Researcher: The target is a bacterial HTH arsR-type domain-containing protein: MKTPKQLERYFKGAANHHRIAILSLVERQNGATVEKIAAVLGANFKTISQHTKVLVQAGLLNKSYRGRQVHHSLSPYGQSFIRFMKTF

The starting nanobody is: QVQLVESGGGVVQAGGSLRLSCAASGSDSFIIFMAWYRQAPGNVRRLVAAIFVPFGLTNYEDSVRGRFTISRDNAENTVSLQMNSLKPEDTAIYYCNVDSVSDSGKGTRLSWGQGTQVTVSS

Folding the sequences together gives this model.
């Protein structure tokens, strides 16, 4: 599979390499929090928080709450989007 | 369950055109990813073209870029592959592949068609 940066140009401005990397990580680590995602990707918490909000709003991620923590999983649309990304 | 019906295959001379169609029938819910794969004798099944329906995003294998066009008919729950400027190396069994929302609504279900033969003669 191409890297998130390589795939970014195929999204034609709607995507961001952080958003692609987030979806790939959540596929591998279902239930990831913003803290976990930020740590693994070496990115700022606020940046990841904003991208996860966009992905939830786009219908690619789902949120679930465990106490004060927000856990992320791929929606069916997110699962199919990752499958499409793997065709590159 | 989704039943996939491929059509449009056949024999054509090099330089010709064919249009493949894949129609989804059955009681399954929304289709969100559709693709065509092909398999030549002695080879693995390889991607030809894919579409992610919600965003209208497409991808093509390099050897077919500019010659093949994947498209979706929302009203017919059908995806098509227009194949122009066909070459003998395009000869293969072409398979439709569909990802739909599962009956539970929590995951996806991947379905394959039975395949349709495309033969390009010189």
């Amino acid at each position: 599979m191409k890297t998130p940066k390589q795939l970014e140009r195929y999204f034609k401005g709607a995507a961001n390499h952080h958003r692609i990397a987030i979806l790939s990580l959540v596929e591998r680590q279902n239930g990831a929090t913003v803290e976990k995602i930020a740590a693994v990707l070496g990115a700022n918490f606020k940046t990841i928080s904003q991208h996860t909000k966009v992905l939830v709003q786009a219908g690619l991620l789902n949120k679930s709450y465990r106490g004060r923590q927000v856990h992320h999983s791929l929606s069916p649309y997110g699962q199919s989007f990752i499958r499409f990304m793997k065709t590159f | 369950q989704v039943q996939l019906v491929e059509s449009g295959g056949g024999v054509v001379q090099a330089g010709g055109s064919l249009r493949l169609s894949c129609a989804a029938s059955g009681s399954d819910s929304f289709i969100i990813f559709m693709a065509w794969y092909r398999q030549a004798p002695g080879n693995v099944r390889r991607l030809v073209a894919a579409i992610f329906v919600p965003f209208g995003l497409t991808n093509y294998e390099d050897s077919v870029r500019g010659r093949f066009t994947i498209s979706r008919d929302n009203a017919e729950n059908t995806v098509s592959l227009q194949m122009n400027s066909l070459k003998p190396e395009d000869t293969a069994i072409y398979y439709c592949n569909v990802d739909s929302v599962s009956d539970s609504g929590k995951g996806t279900r991947l379905s394959w068609g039975q395949g349709t033969q495309v033969t390009v003669s010189s």

Where do they meet?

Modeller: Mainly along a target helix bearing Pro76, Tyr77, Gln79, Ser80, Phe81, Arg83, Phe84 and Thr87, with Leu60 and Phe88 in nearby loops. All three binder CDRs take part. Numbering is sequential along each chain, with no antibody scheme. Every structure and change in binding here is computed, not measured.

Researcher: The start is our first working design. Does a candidate with F52H, F55W and D99H retain, exceed or fall short of its binding?

Modeller: It is predicted to fall far short. In CDR2, Phe52 lies against target Ser80, Phe81 and Phe84, and Phe55 against target Leu60 and Phe81. CDR3's Asp99 hydrogen-bonds to target Ser80 and touches Arg83. The candidate has no reliable pose, so losing hydrophobic surface or a charge opposite Arg83 are only possible causes.

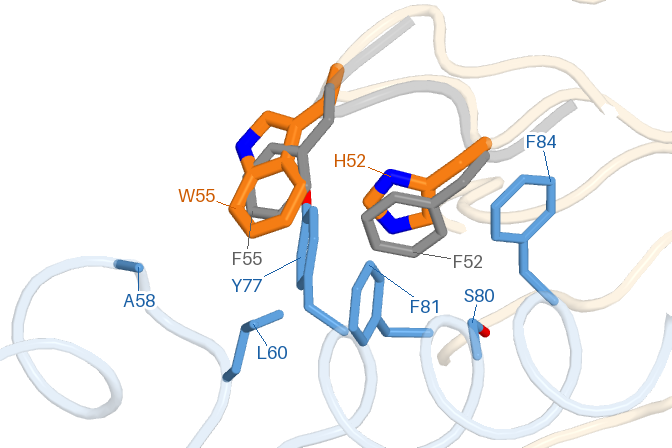
F55W and F52H overlaid on the earlier pose near target Leu60, Phe81 and Phe84, with old side chains gray, new ones orange and target residues blue. Only one of the repeated predictions is pictured each time, with dashes for its possible hydrogen bonds; the text counts only contacts that most of the models share.

Researcher: Are F52Y, G105T and T108I together positive, negative or null for affinity?

Modeller: Null, most likely, by prediction, so the working design stays. Binder Tyr52 keeps the ring contacts and adds a hydrogen bond to target Tyr77's backbone. In CDR3, Ile108 still touches target Gln79 but loses threonine's hydrogen bond to it and the Pro76 contact, while Thr105 loses glycine's faint touch on Pro76. Gains and losses may cancel.

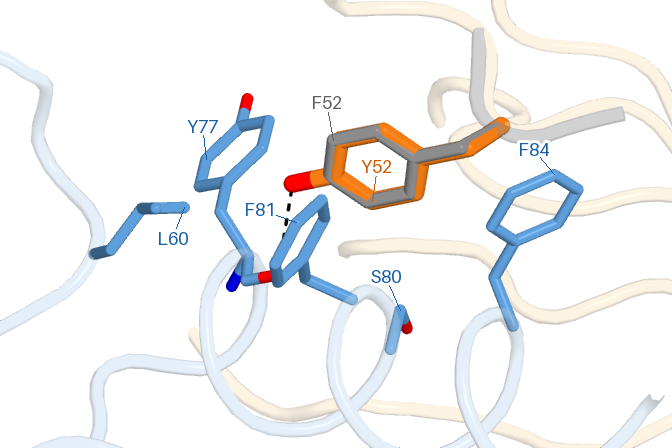
F52Y beside target Tyr77, Ser80, Phe81 and Phe84.

Researcher: With F33Y, A50G and F55H, does binding drop?

Modeller: Yes, predicted binding drops sharply. CDR1's Phe33 rests on target Arg83, Phe84 and Thr87, and CDR2's Ala50 shares the last two. All three swaps reduce hydrophobic character, which may suit this aromatic patch poorly, but no dependable pose shows the new contacts.

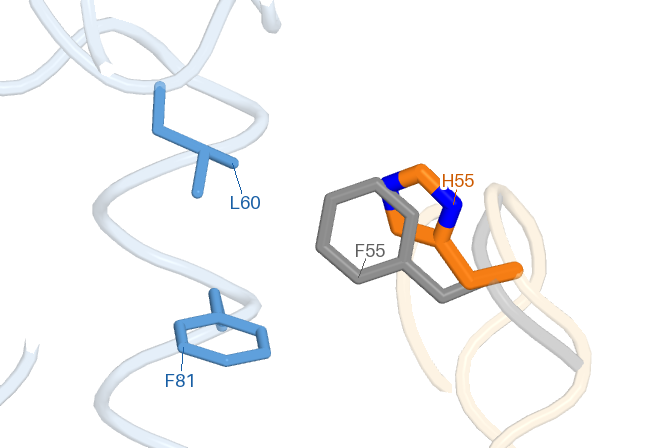
F55H overlaid on the earlier pose beside target Leu60 and Phe81.

Researcher: Does I32Y with A50Q retain the working design's binding?

Modeller: It falls far short in the model, without a settled pose. CDR1's Ile32 fits against target Pro76, Tyr77 and Ser80. Both swaps put larger, more polar groups where the binder already touches the target, so crowding is plausible.

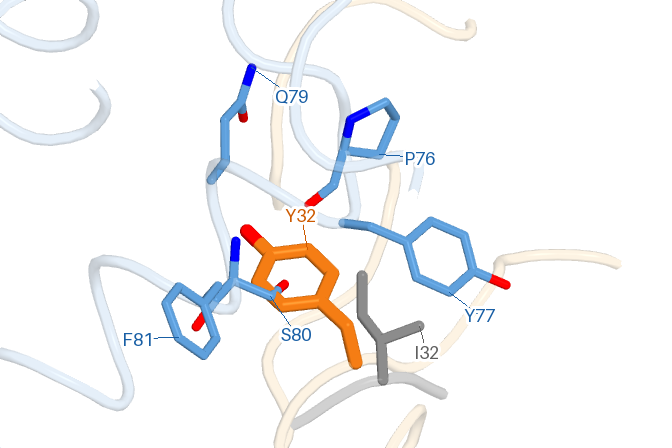
I32Y overlaid on the earlier pose near target Pro76, Tyr77 and Ser80.

Researcher: How do F52M, L57F and N59Y rate for affinity?

Modeller: Strongly negative, the model suggests. In CDR2, Leu57 touches target Phe11 and Phe84, while Asn59 touches target Phe84 and Phe88 and hydrogen-bonds to Thr87. With binder position 52 also losing its ring, the surface around Phe84 is reshaped. The new pose is too uncertain to single out a swap.

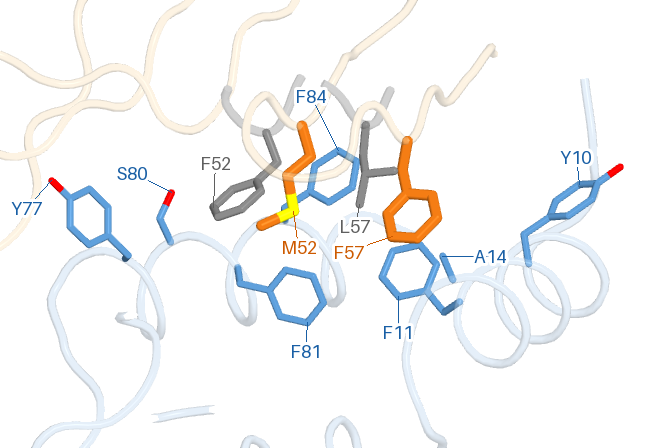
L57F and F52M near target Phe11, Phe81 and Phe84.

Researcher: Does binding drop with F33W and K106R?

Modeller: Yes, it is predicted to drop steeply, and no trustworthy pose emerges. CDR3's Lys106 only grazes target Pro76 and Gln79, whereas binder Phe33 sits firmly in the interface. Tryptophan's bulk is the likelier cause, though it is not isolated.

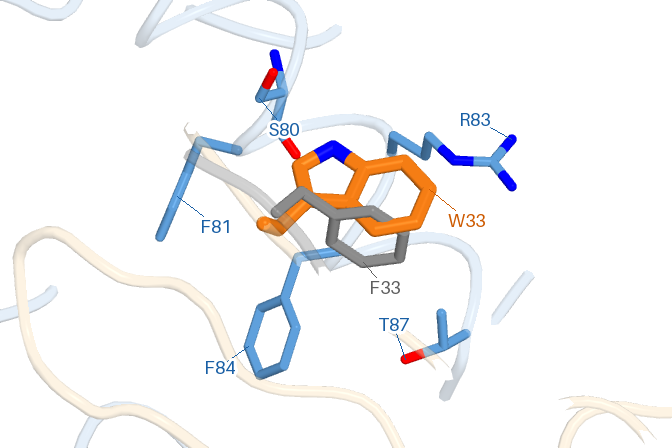
F33W overlaid on the earlier pose near target Arg83, Phe84 and Thr87.

Researcher: How does the I32L, F55R and G105S candidate compare with the working design?

Modeller: It retains about the same predicted binding and is not carried forward. Binder Leu32 keeps isoleucine's contacts with target Pro76, Tyr77 and Ser80. Neither Arg55 nor Ser105 holds a steady contact with the target, so the old ring's packing on Leu60 and Phe81 seems dispensable in this combination.

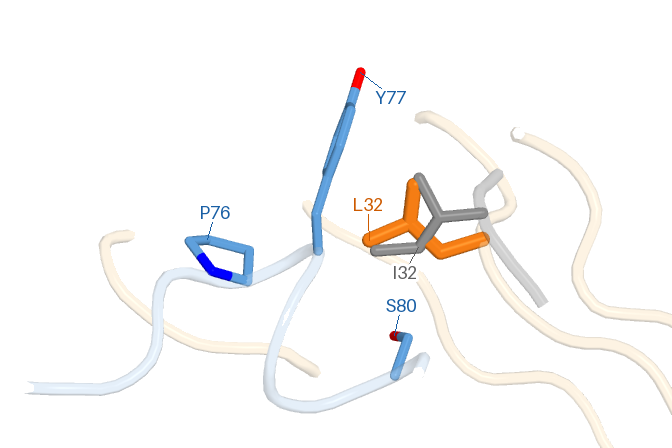
I32L beside target Pro76, Tyr77 and Ser80.

Researcher: Is F33Y with F52D positive, negative or null?

Modeller: Most likely very negative for computed affinity, with no credible pose. Aspartate would put a charge where a ring meets target Phe81 and Phe84, and burying charge is usually costly. The added hydroxyl at binder position 33 could also contribute.

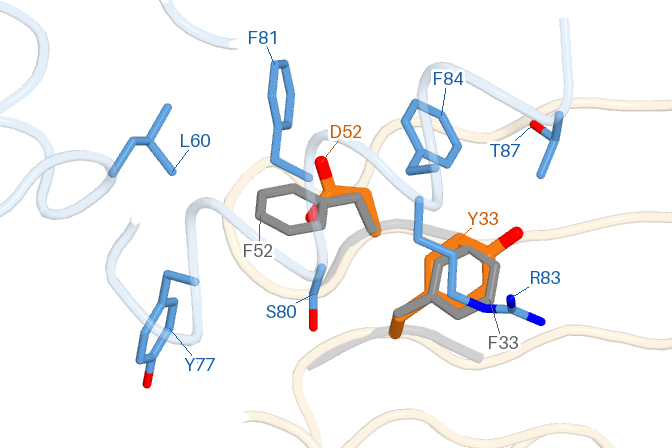
F52D and F33Y overlaid on the earlier pose near target Phe81, Arg83 and Phe84.

Researcher: With F52Y, F55W and K106N, does binding drop?

Modeller: No, predicted binding climbs, and this becomes the working design. Binder Tyr52 again bonds to target Tyr77's backbone, and Trp55 keeps the contacts with target Leu60 and Phe81 while reaching Ala14. Binder Asn106 is as peripheral as the lysine, and Thr108 lets go of target Gln79. The hydroxyl and broader ring may help together, since the earlier candidate with F52Y only breaks even.

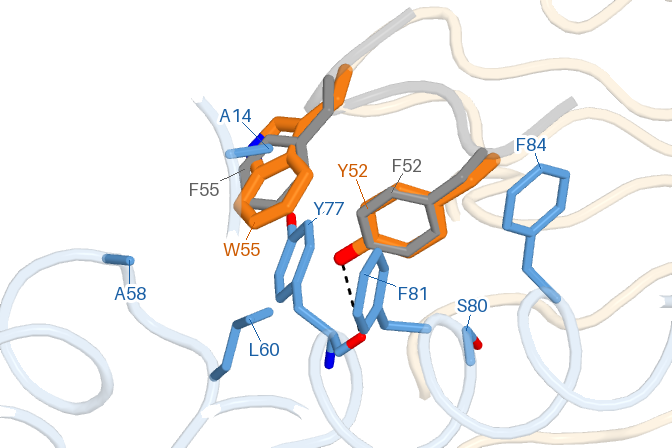
F52Y and F55W near target Ala14, Leu60, Tyr77 and Phe81.

Researcher: Does adding I32L and V101L retain, exceed or fall short of that?

Modeller: It exceeds it in predicted binding, and both swaps are kept. Leu32 covers the same target residues as isoleucine, and CDR3's Leu101 meets target Pro76 as valine does. Elsewhere, binder Thr108 regains its bond to target Gln79 and binder Leu110 touches target Arg83, while binder Trp55 leaves Ala14 and binder Asn97 loses a hydrogen bond to Arg83. These contacts do not clearly explain the gain.

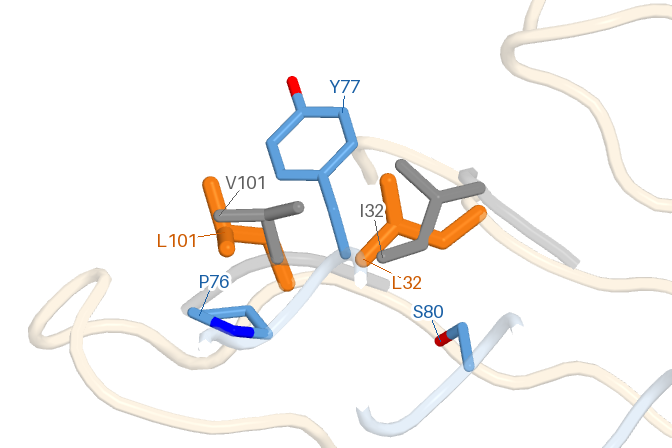
I32L and V101L beside target Pro76, Tyr77 and Ser80.

Researcher: How would you rate F33W, A50V and Y52R?

Modeller: Heavily negative for predicted affinity. All three binder positions adjoin target Phe84. Two grow bulkier, and the third trades a hydrogen-bonding ring for a flexible, charged chain. Poor fit is a reasonable guess, but there is no reliable pose to check.

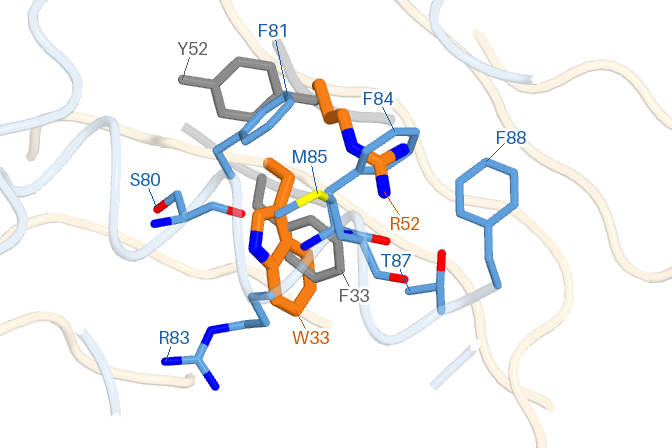
Y52R and F33W overlaid on the earlier pose near target Phe81, Arg83, Phe84 and Thr87.

Researcher: Does binding drop with M34A, G107R and T108V?

Modeller: No, it climbs in the model, and all three join the working design. CDR3's Arg107 lies against target Pro76 and Gln79, which glycine hardly reaches, although it brings a like charge near target Arg83. Binder Val108 gives up threonine's contacts, and CDR1 position 34 has no lasting contact before or after. Binder Asn97 regains its Arg83 bond, Leu101 reaches target Tyr77, Asp99 shifts its packing from Arg83 to Ser80, and Leu110 leaves Arg83. The new packing may outweigh the losses.

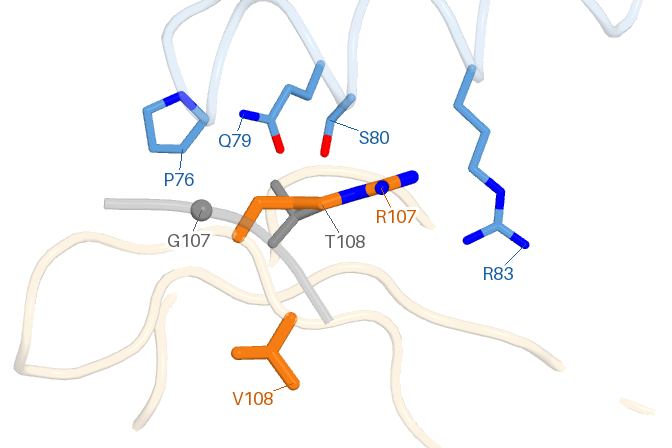
G107R and T108V near target Pro76, Gln79 and Arg83.

Researcher: Does the L32Y, Y52F and N97S candidate retain that binding?

Modeller: It is predicted to fall far short. Binder Tyr32 touches only target Tyr77, giving up Pro76 and Ser80, and binder Phe52 keeps its packing but loses the backbone bond. CDR3's Ser97 preserves the bond to target Arg83, so the first two swaps look more suspect.

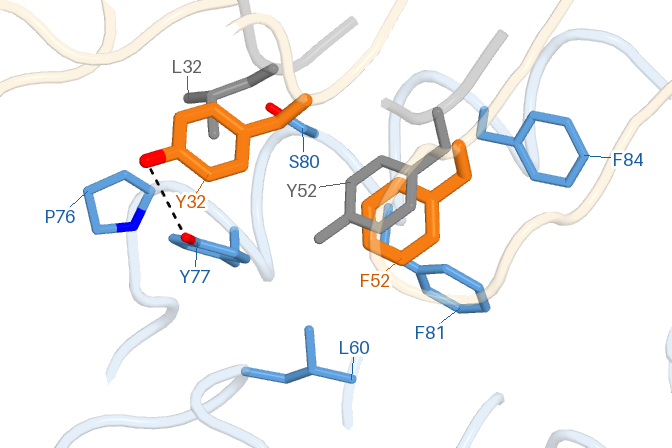
Y52F and L32Y near target Pro76, Tyr77, Ser80 and Phe81.

Researcher: Is A50V with R109L positive, negative or null?

Modeller: Strongly negative, by prediction. Binder Val50 still meets target Phe84 and Thr87, but the pose shifts, with binder Phe33 losing Thr87 and Asp99 no longer packing against Ser80. CDR3's Arg109 lies against target Arg83 despite their like charges, and leucine loses that contact. Either valine's bulk or the lost contact could be responsible.

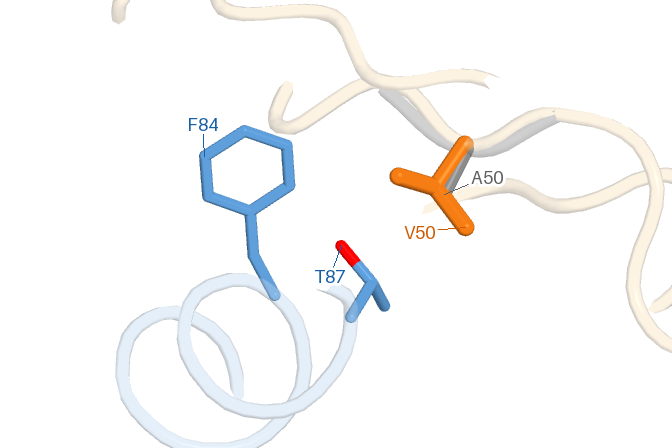
A50V beside target Phe84 and Thr87, with the old binder overlaid on the new pose.

Researcher: With F30W and A50I, does binding drop?

Modeller: Yes, computed binding plunges, leaving no convincing pose. CDR1's Phe30 only brushes target Tyr77. Isoleucine may overfill alanine's place against target Phe84 and Thr87, though the tryptophan cannot be excluded.

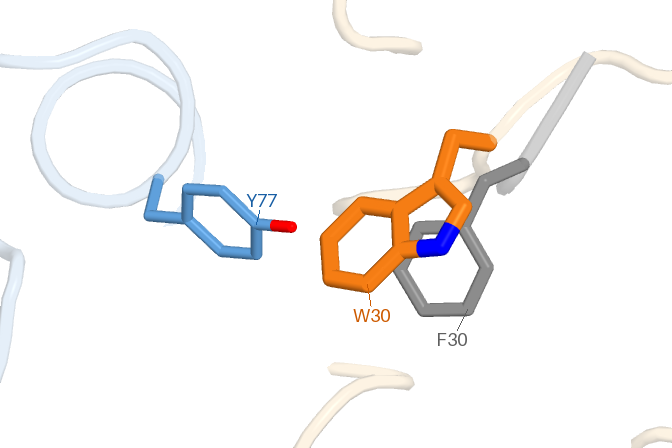
F30W overlaid on the earlier pose beside target Tyr77.

Researcher: Do L32F, Y52F and N106L together retain, exceed or fall short of the working design's binding?

Modeller: They fall far short in the prediction. Binder Phe32 and Phe52 keep their predecessors' packing partners, but target Tyr77 loses both its backbone bond and its contact with binder Leu101. Binder Leu106 loses a marginal touch on target Pro76. The missing hydroxyl may matter, but it again coincides with a ring at position 32.

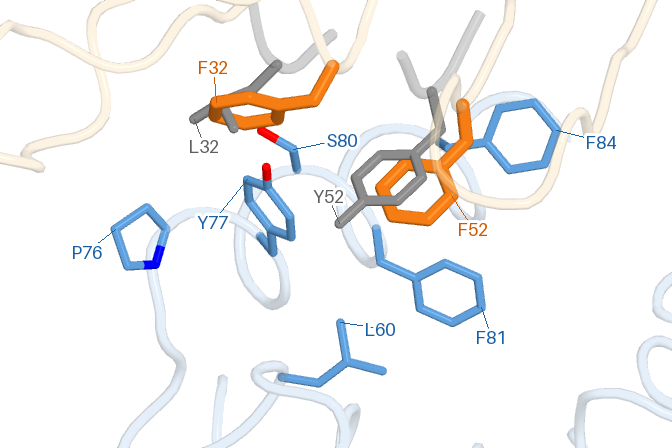
Y52F and L32F near target Pro76, Tyr77, Ser80 and Phe81.

Researcher: Which design is best overall?

Modeller: The one carrying I32L, M34A, F52Y, F55W, V101L, K106N, G107R and T108V, predicted to bind far better than the start, with a confidently modelled interface: QVQLVESGGGVVQAGGSLRLSCAASGSDSFILFAAWYRQAPGNVRRLVAAIYVPWGLTNYEDSVRGRFTISRDNAENTVSLQMNSLKPEDTAIYYCNVDSLSDSGNRVRLSWGQGTQVTVSS

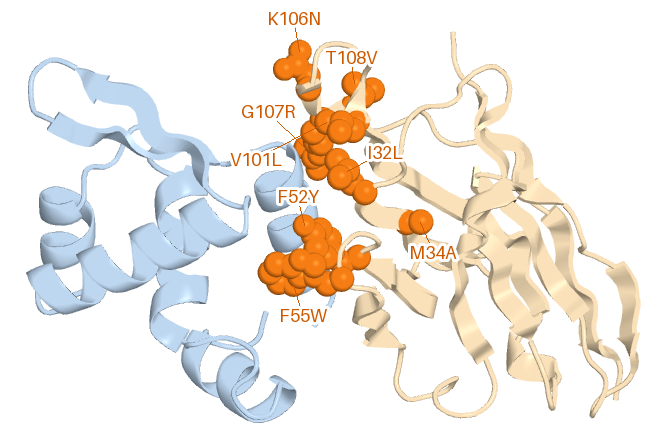
The final complex, with the target pale blue, the binder pale orange and side chains that differ from the start as orange spheres.

Researcher: What does this target want from a binder?

Modeller: The predictions favor hydrophobic cover for target Phe81 and Phe84, built on binder Phe33, a small Ala50 and Tyr52, whose hydroxyl reaches target Tyr77's backbone. Binder Leu57 and Trp55 extend that cover, though position 55 seems more tolerant. Around target Pro76 and Tyr77, they favor leucines at binder positions 32 and 101, with Arg107 alongside. Polar partners complete the fit: binder Asn59 bonds to target Thr87, binder Tyr37 and Asn97 to target Arg83, and binder Asp99 bonds to target Ser80 and forms a salt bridge with Arg83.

They disfavor candidates that replace binder Phe33 or Ala50, put a ring at 32, or put histidine, methionine or a charge at 52. Because the swaps always come in groups, each of these preferences is an inference.